Substitutions in a nanobody designed against a hemerythrin-like protein

The starting design was a 125-residue nanobody (VHH) modelled against helices of a hemerythrin-like domain-containing protein from Enterobacteriaceae. The target sequence may represent one domain of that protein. The structures and binding effects described here, however plausible, were computed and not measured.

Target sequence: MREYRQAKEKLDSLIFAIWLNNSLNNNVCDYSVIREEMNDIIVPYVYRKELDDVIAAVNLMISSEPTVRQEHNEILFKRLLDLYARLAGHLAVENYLLAKIY

Starting nanobody: QVQLVESGGGSVQAGGSLRLSCAASGSTSSINLMGWFRQAPGKEREGVAALNTGSGRTYYADSVKGRFTVSLDNAKNTVYLQMNSLKPEDTALYYCAALEFYRDSSGKLVQNNYWGQGTQVTVSA

Residues are numbered sequentially along each chain, not by an antibody scheme. The nanobody's Leu33, Phe37, Ala50, Tyr59, Ala97 and Leu99 gathered around a hydrophobic patch formed by the target's Phe16, Trp19 and Leu20. CDR2 also hydrogen-bonded to the target's Asp12 and Ser13, while CDR3 lay along a second helical stretch, from Phe77 to Arg86. Each candidate carried one or two nanobody substitutions and was compared with the template, meaning the best design up to that point.

The first candidate carried Ala98→Pro in CDR3, where the alanine only grazed the target's Trp19. It scored below the template, and the model could not place it reliably. Proline lacks a backbone NH and restricts the chain, so it may have distorted the base of the loop.

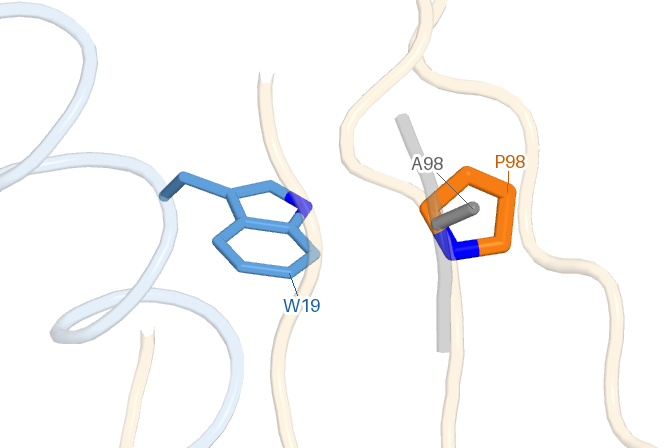
Ala98→Pro laid onto the template's pose near the target's Trp19, with the old side chain gray, the new one orange and target residues blue. Each close-up shows one of several predicted models, with close polar atoms joined by dashes; a bond that most other predictions lack is treated as absent in the text.

Leu109→Tyr replaced a CDR3 leucine that rested against the target's Lys78, Leu81 and Asp82. The predicted effect was negative, and no dependable pose emerged. The aromatic ring may have been too large for this site on the helix.

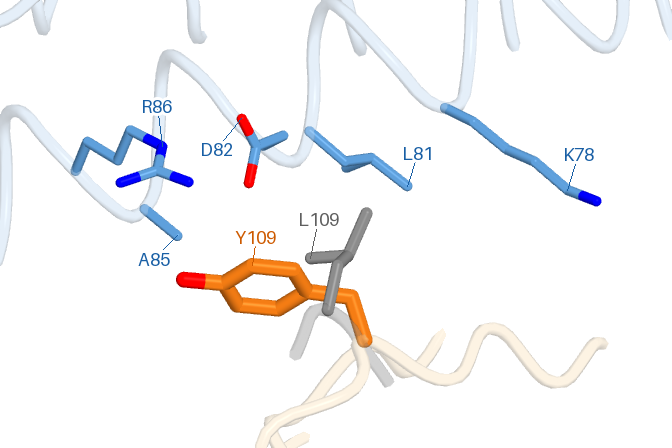
Leu109→Tyr with the target's Lys78, Leu81 and Asp82.

In CDR2, Tyr59→Leu removed a ring that lay against the target's Phe16 and Leu20. This candidate was less likely to bind, by the model, and its position was uncertain. Leucine is also hydrophobic, but probably could not reproduce the reach and flat face of tyrosine.

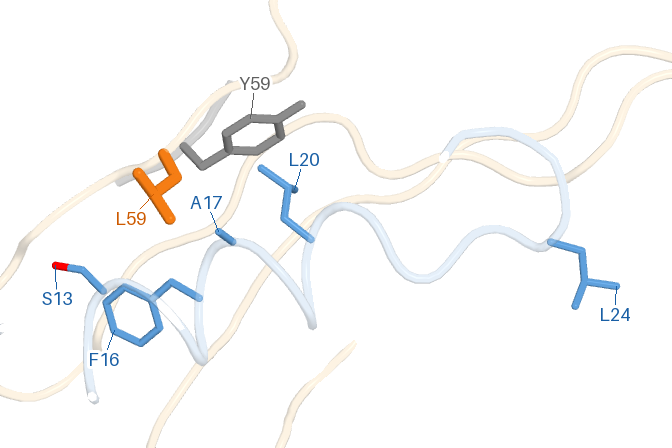
Tyr59→Leu with the target's Phe16 and Leu20.

Leu109→Asn was paired with Gln111→Tyr in CDR3. The leucine had contacted the target's Lys78, Leu81 and Asp82, and the glutamine its Phe77 and Leu81. Together they were predicted to diminish binding, and gave no reliable complex. Lost hydrophobic surface at 109 or added bulk at 111 could have been responsible.

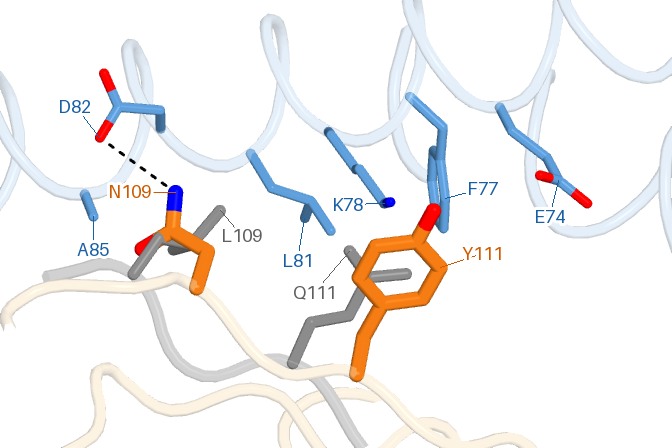
Leu109→Asn and Gln111→Tyr with the target's Phe77, Lys78, Leu81 and Asp82.

Phe101→Leu shortened a CDR3 side chain that sat against the target's Leu81 and Tyr84. The candidate scored below the template and could not be docked with confidence. In this template, the ring may have filled that site better than a branched aliphatic group could.

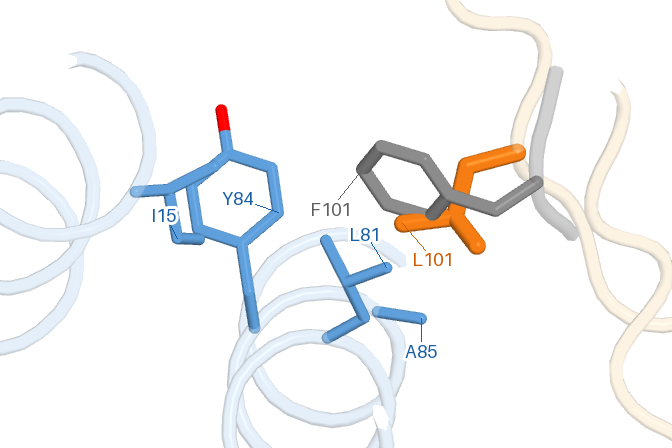
Phe101→Leu with the target's Leu81 and Tyr84.

The next candidate combined Phe101→Glu with Arg103→Tyr. Phe101 had touched the target's Leu81 and Tyr84, while Arg103 lay against its Ala85 and the similarly charged Arg86. The predicted effect was negative, with no trustworthy pose. Any relief of charge repulsion may have been outweighed by placing a carboxylate beside hydrophobic residues, although neither substitution was tested alone.

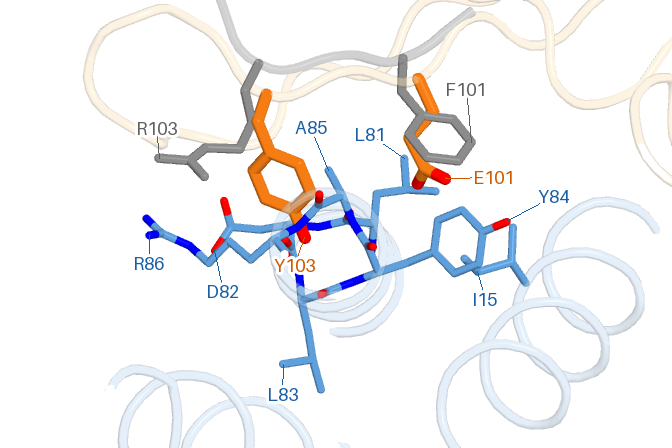
Phe101→Glu and Arg103→Tyr laid onto the template's pose near the target's Leu81, Tyr84, Ala85 and Arg86.

Ala50→Phe enlarged a CDR2 residue in contact with the target's Phe16, Trp19 and Leu20. By the model, binding became less likely, and no clear placement was found. A methyl group already reached the patch, which suggests there was little room for a ring.

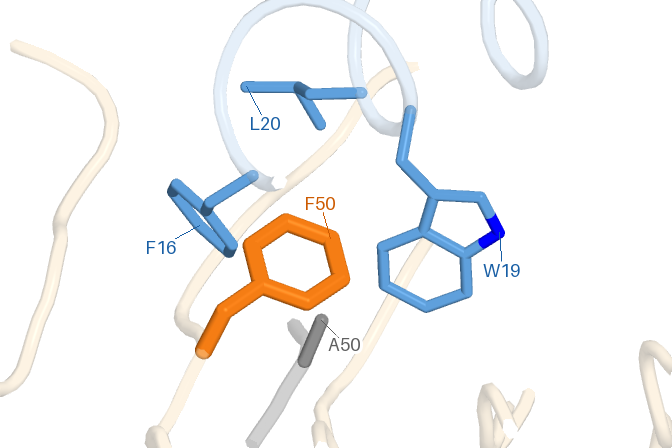
Ala50→Phe with the target's Phe16, Trp19 and Leu20.

Leu109→Met and Asn113→Leu were introduced together in CDR3. Leu109 had lain against the target's Lys78, Leu81 and Asp82, and Asn113 had hydrogen-bonded to its Trp19. The pair scored below the template and yielded no credible pose. A leucine side chain cannot form that hydrogen bond, a plausible cost, but the methionine may also have contributed.

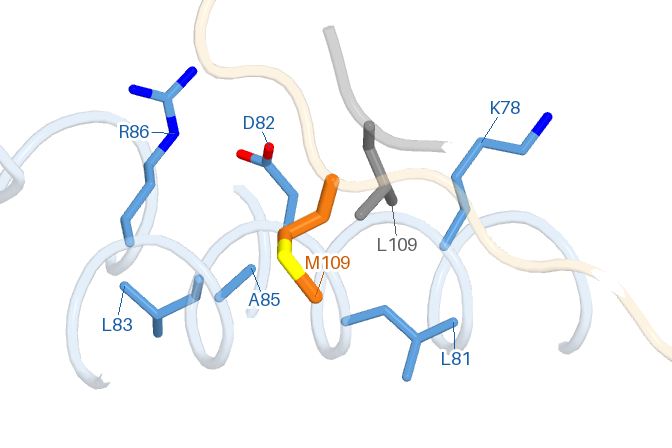
Leu109→Met laid onto the template's pose near the target's Lys78, Leu81 and Asp82.

Ala50→Arg put a long, charged side chain where alanine met the target's Phe16, Trp19 and Leu20. It was predicted to diminish binding, and the arrangement of the complex was left unresolved. As with phenylalanine, crowding was a likely cause, perhaps compounded by burial of a charge.

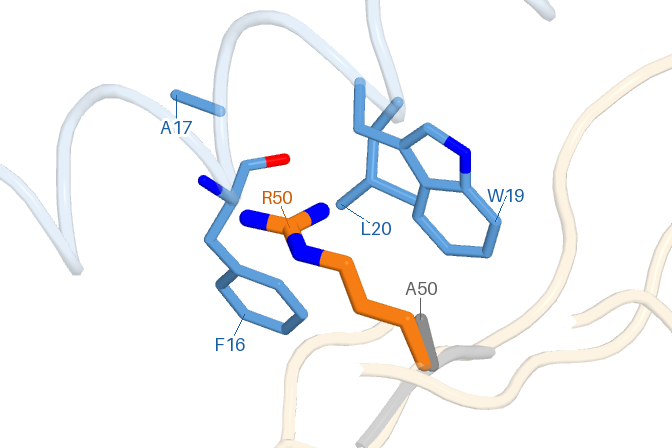
Ala50→Arg laid onto the template's pose near the target's Phe16, Trp19 and Leu20.

Leu109→Gly deleted the side chain that touched the target's Lys78, Leu81 and Asp82. The predicted effect was negative, and the model settled on no reliable pose. Glycine would offer little packing surface and could also loosen the loop.

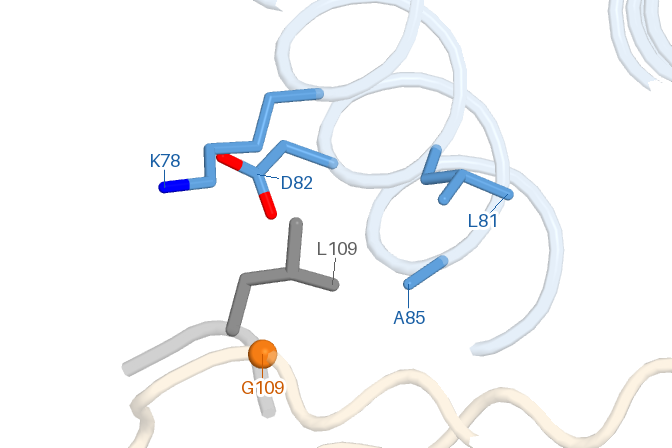
Leu109→Gly with the target's Lys78, Leu81 and Asp82.

Leu109→Thr placed a small, branched, polar residue at the same site by the target's Lys78, Leu81 and Asp82. It scored about level with the template, which was retained. The threonine lost contact with Lys78, but still touched Leu81 and Asp82 and formed a hydrogen bond to the latter. That bond may have compensated for the reduced packing.

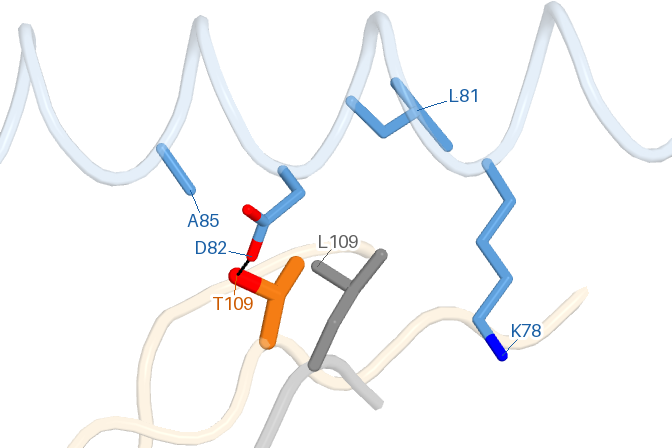
Leu109→Thr with the target's Lys78, Leu81 and Asp82.

At the base of CDR3, Ala97→Tyr replaced a methyl group adjoining the target's Trp19. The candidate was less likely to bind, by the model, and had no well-defined pose. The tyrosine probably competed for space with the tryptophan.

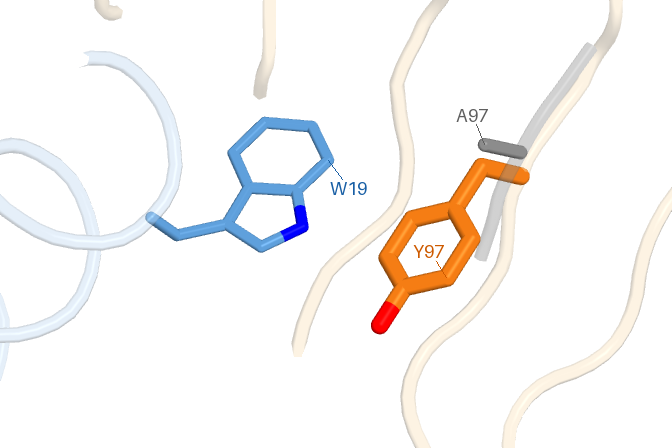
Ala97→Tyr with the target's Trp19.

Leu33→Ile altered the branching of a CDR1 residue that contacted the target's Phe16 and Trp19. The predicted effect was positive, and this candidate became the template. Isoleucine touched the same residues, so the contacts did not explain the gain. A closer fit or a steadier local backbone was possible.

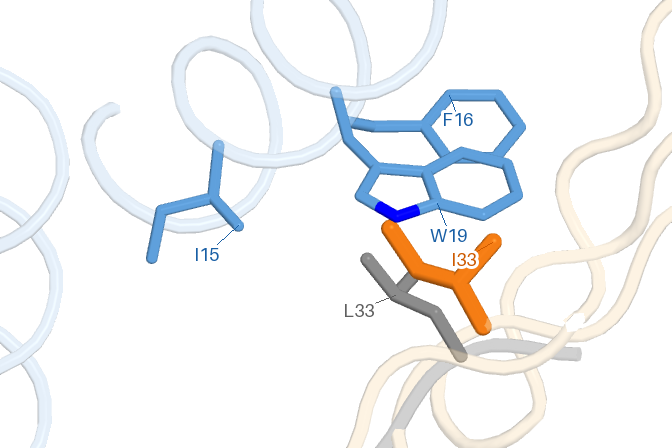
Leu33→Ile with the target's Phe16 and Trp19.

Asn52→Leu removed a CDR2 amide that hydrogen-bonded to the target's Asp12. Predicted binding was essentially unchanged, and the substitution was not carried forward at this step. The leucine lay against Asp12 without the bond, while the nanobody's Arg57 gained a hydrogen bond to the backbone of the target's Glu9. These changes may have roughly balanced.

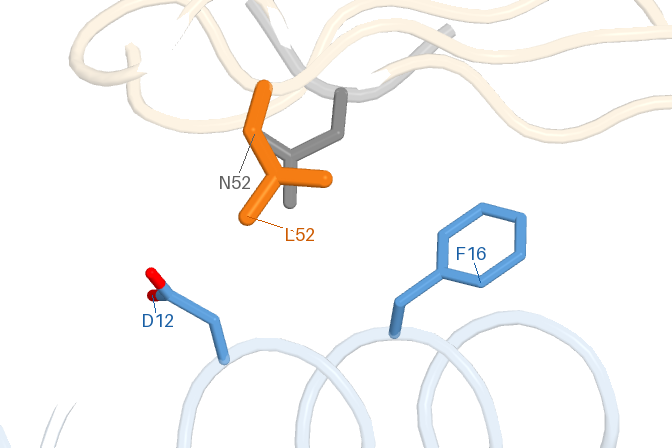
Asn52→Leu with the target's Asp12 and Phe16.

Phe101→Gln introduced a neutral polar side chain where the ring, in this template, touched the target's Ile15, Leu81 and Tyr84. The candidate scored far below the template and could not be positioned reliably. As with leucine earlier, losing the ring seemed costly while the rest of the interface was arranged in this way.

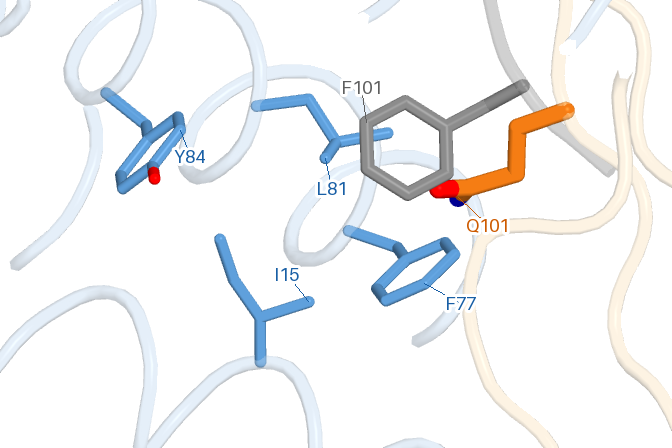
Phe101→Gln with the target's Ile15, Leu81 and Tyr84.

Asn52→Leu was then combined with Arg57→Ser in CDR2. Asn52 had hydrogen-bonded to the target's Asp12, while Arg57 had bonded to its Ser13 and rested against Ser13 and Phe16. The pair was predicted to boost binding, and both entered the template. Ser57 touched and hydrogen-bonded to Asp12, the nanobody's Ser55 bonded to it too, and Leu52 met both Asp12 and Phe16.

The changes spread beyond CDR2. The nanobody's Arg45 reached the target's Leu24 and its Leu99 reached Leu81, while its Ile33 left Phe16 and its Arg103 no longer rested on Ala85 and Arg86. Since Leu52 alone had been neutral, the gain appeared to require Ser57, either by itself or with the leucine. The short serine may have let the loop settle differently while taking over the bond to Asp12.

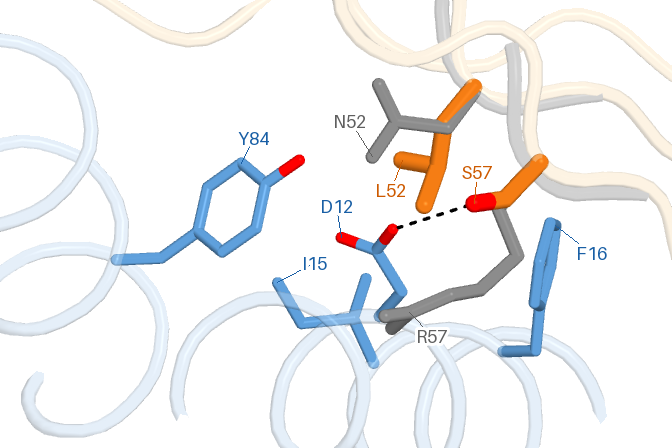
Asn52→Leu and Arg57→Ser with the target's Asp12 and Phe16, the earlier nanobody laid onto the new pose.

Phe101→Gln was next made in this template, where the ring contacted the target's Leu81 and Tyr84. The predicted effect was strongly positive, and the candidate became the template. Gln101 hydrogen-bonded to the backbone of the target's Lys78 and lay against Lys78 and Leu81. The nanobody's Leu52 now touched Tyr84, its Ser55 switched its hydrogen bond from Asp12 to Tyr84, and its Ala50 gained contact with Trp19. Its Leu109 and Gln111 both drew away from Leu81.

The same substitution had thus given opposite results in two templates that differed only at positions 52 and 57. The remodelled CDR2 could plausibly take over the contact with the target's Tyr84, making the ring dispensable and freeing glutamine to form its hydrogen bond.

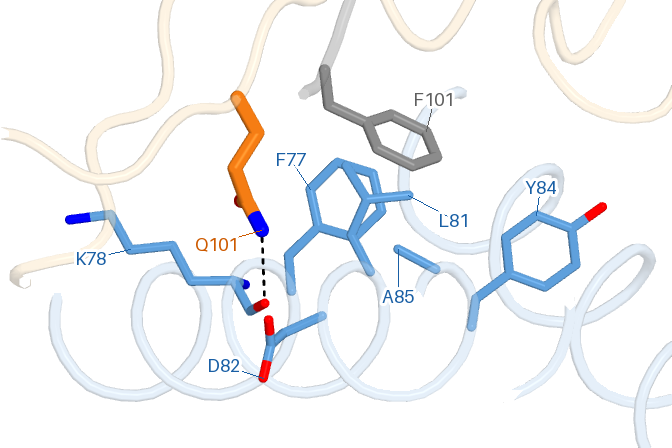
Phe101→Gln with the target's Lys78, Leu81 and Tyr84.

Ser57→Thr added a methyl group to the CDR2 serine that touched and hydrogen-bonded to the target's Asp12. It was predicted to diminish binding sharply. The threonine made only marginal contact with Asp12, and the nanobody's Gln101 lost its bond to the target's Lys78 backbone. The extra branch may have misaligned the hydroxyl and shifted the wider interface.

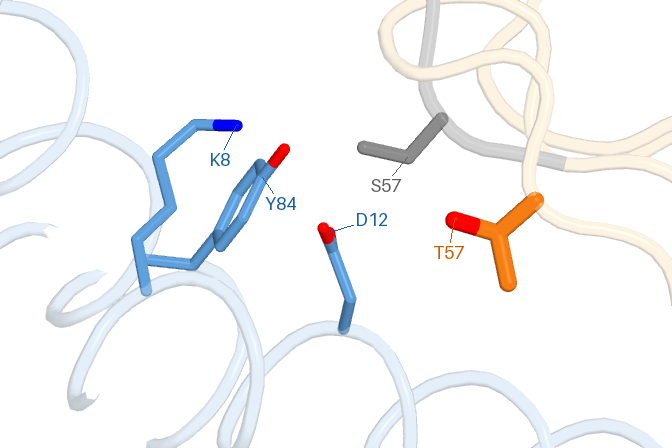
Ser57→Thr with the target's Lys8, Asp12 and Tyr84.

Gly35→Pro in CDR1 was paired with Tyr59→Lys in CDR2. The glycine had just brushed the target's Trp19, and the tyrosine had covered its Phe16 and Leu20. By the model, this candidate was much less likely to bind, and no convincing pose was obtained. Proline may have strained the backbone, or lysine may have suited the hydrophobic patch poorly; the effects could not be separated.

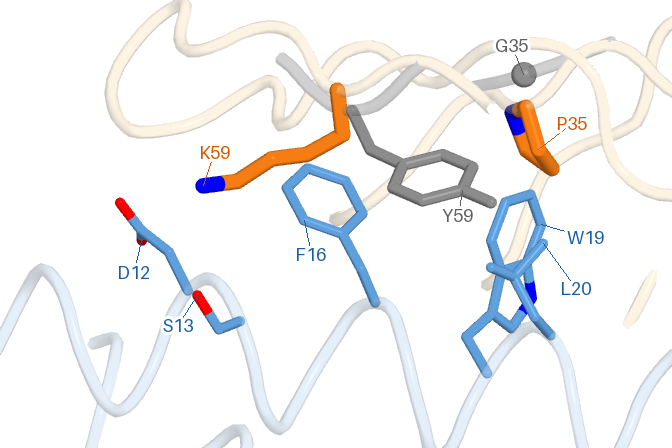
Gly35→Pro and Tyr59→Lys laid onto the template's pose near the target's Phe16, Trp19 and Leu20.

The best design overall carried Leu33→Ile, Asn52→Leu, Arg57→Ser and Phe101→Gln. It scored far above the starting design, although its interface was predicted with only moderate confidence.

Final nanobody: QVQLVESGGGSVQAGGSLRLSCAASGSTSSINIMGWFRQAPGKEREGVAALLTGSGSTYYADSVKGRFTVSLDNAKNTVYLQMNSLKPEDTALYYCAALEQYRDSSGKLVQNNYWGQGTQVTVSA

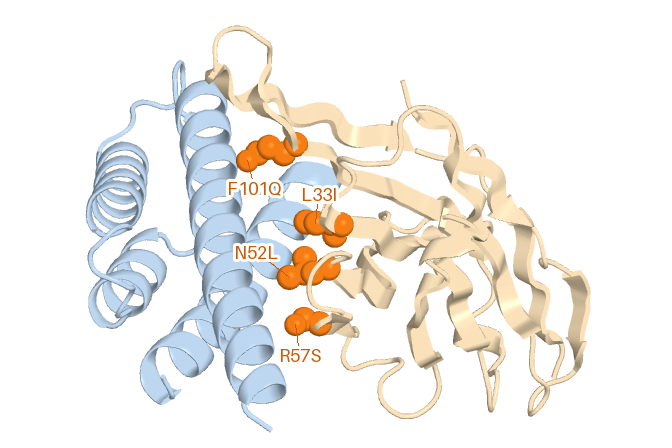
The final complex, with the target pale blue, the nanobody pale orange and side chains that differ from the start shown as orange spheres.

The predictions favored close hydrophobic packing around the target's Phe16, Trp19 and Leu20. On the nanobody, that meant isoleucine at 33, small alanines at 50 and 97, and an aromatic tyrosine at 59. Phe37 and Leu99 also contacted Trp19 and Asn113 hydrogen-bonded to it, though none of these was varied alone.

Around this core, the model favored short or flexible polar side chains in specific places. Nanobody Ser57 bonded to the target's Asp12, with Leu52 packing on Asp12, Phe16 and Tyr84 and Ser55 bonding to Tyr84. With that CDR2 in place, glutamine was preferred at 101, where it reached the target's Lys78 backbone; without it, phenylalanine was preferred. Position 109 suited a moderately sized side chain, leucine or, in the starting design, threonine. The nanobody's Arg103 formed a salt bridge with the target's Asp82 in the final model but remained near the positive charge of Arg86.

The predictions disfavored bulk at nanobody positions 50 and 97, proline at 98, leucine at 59, tyrosine or glycine at 109, threonine at 57, and removal of the ring at 101 before CDR2 had been remodelled.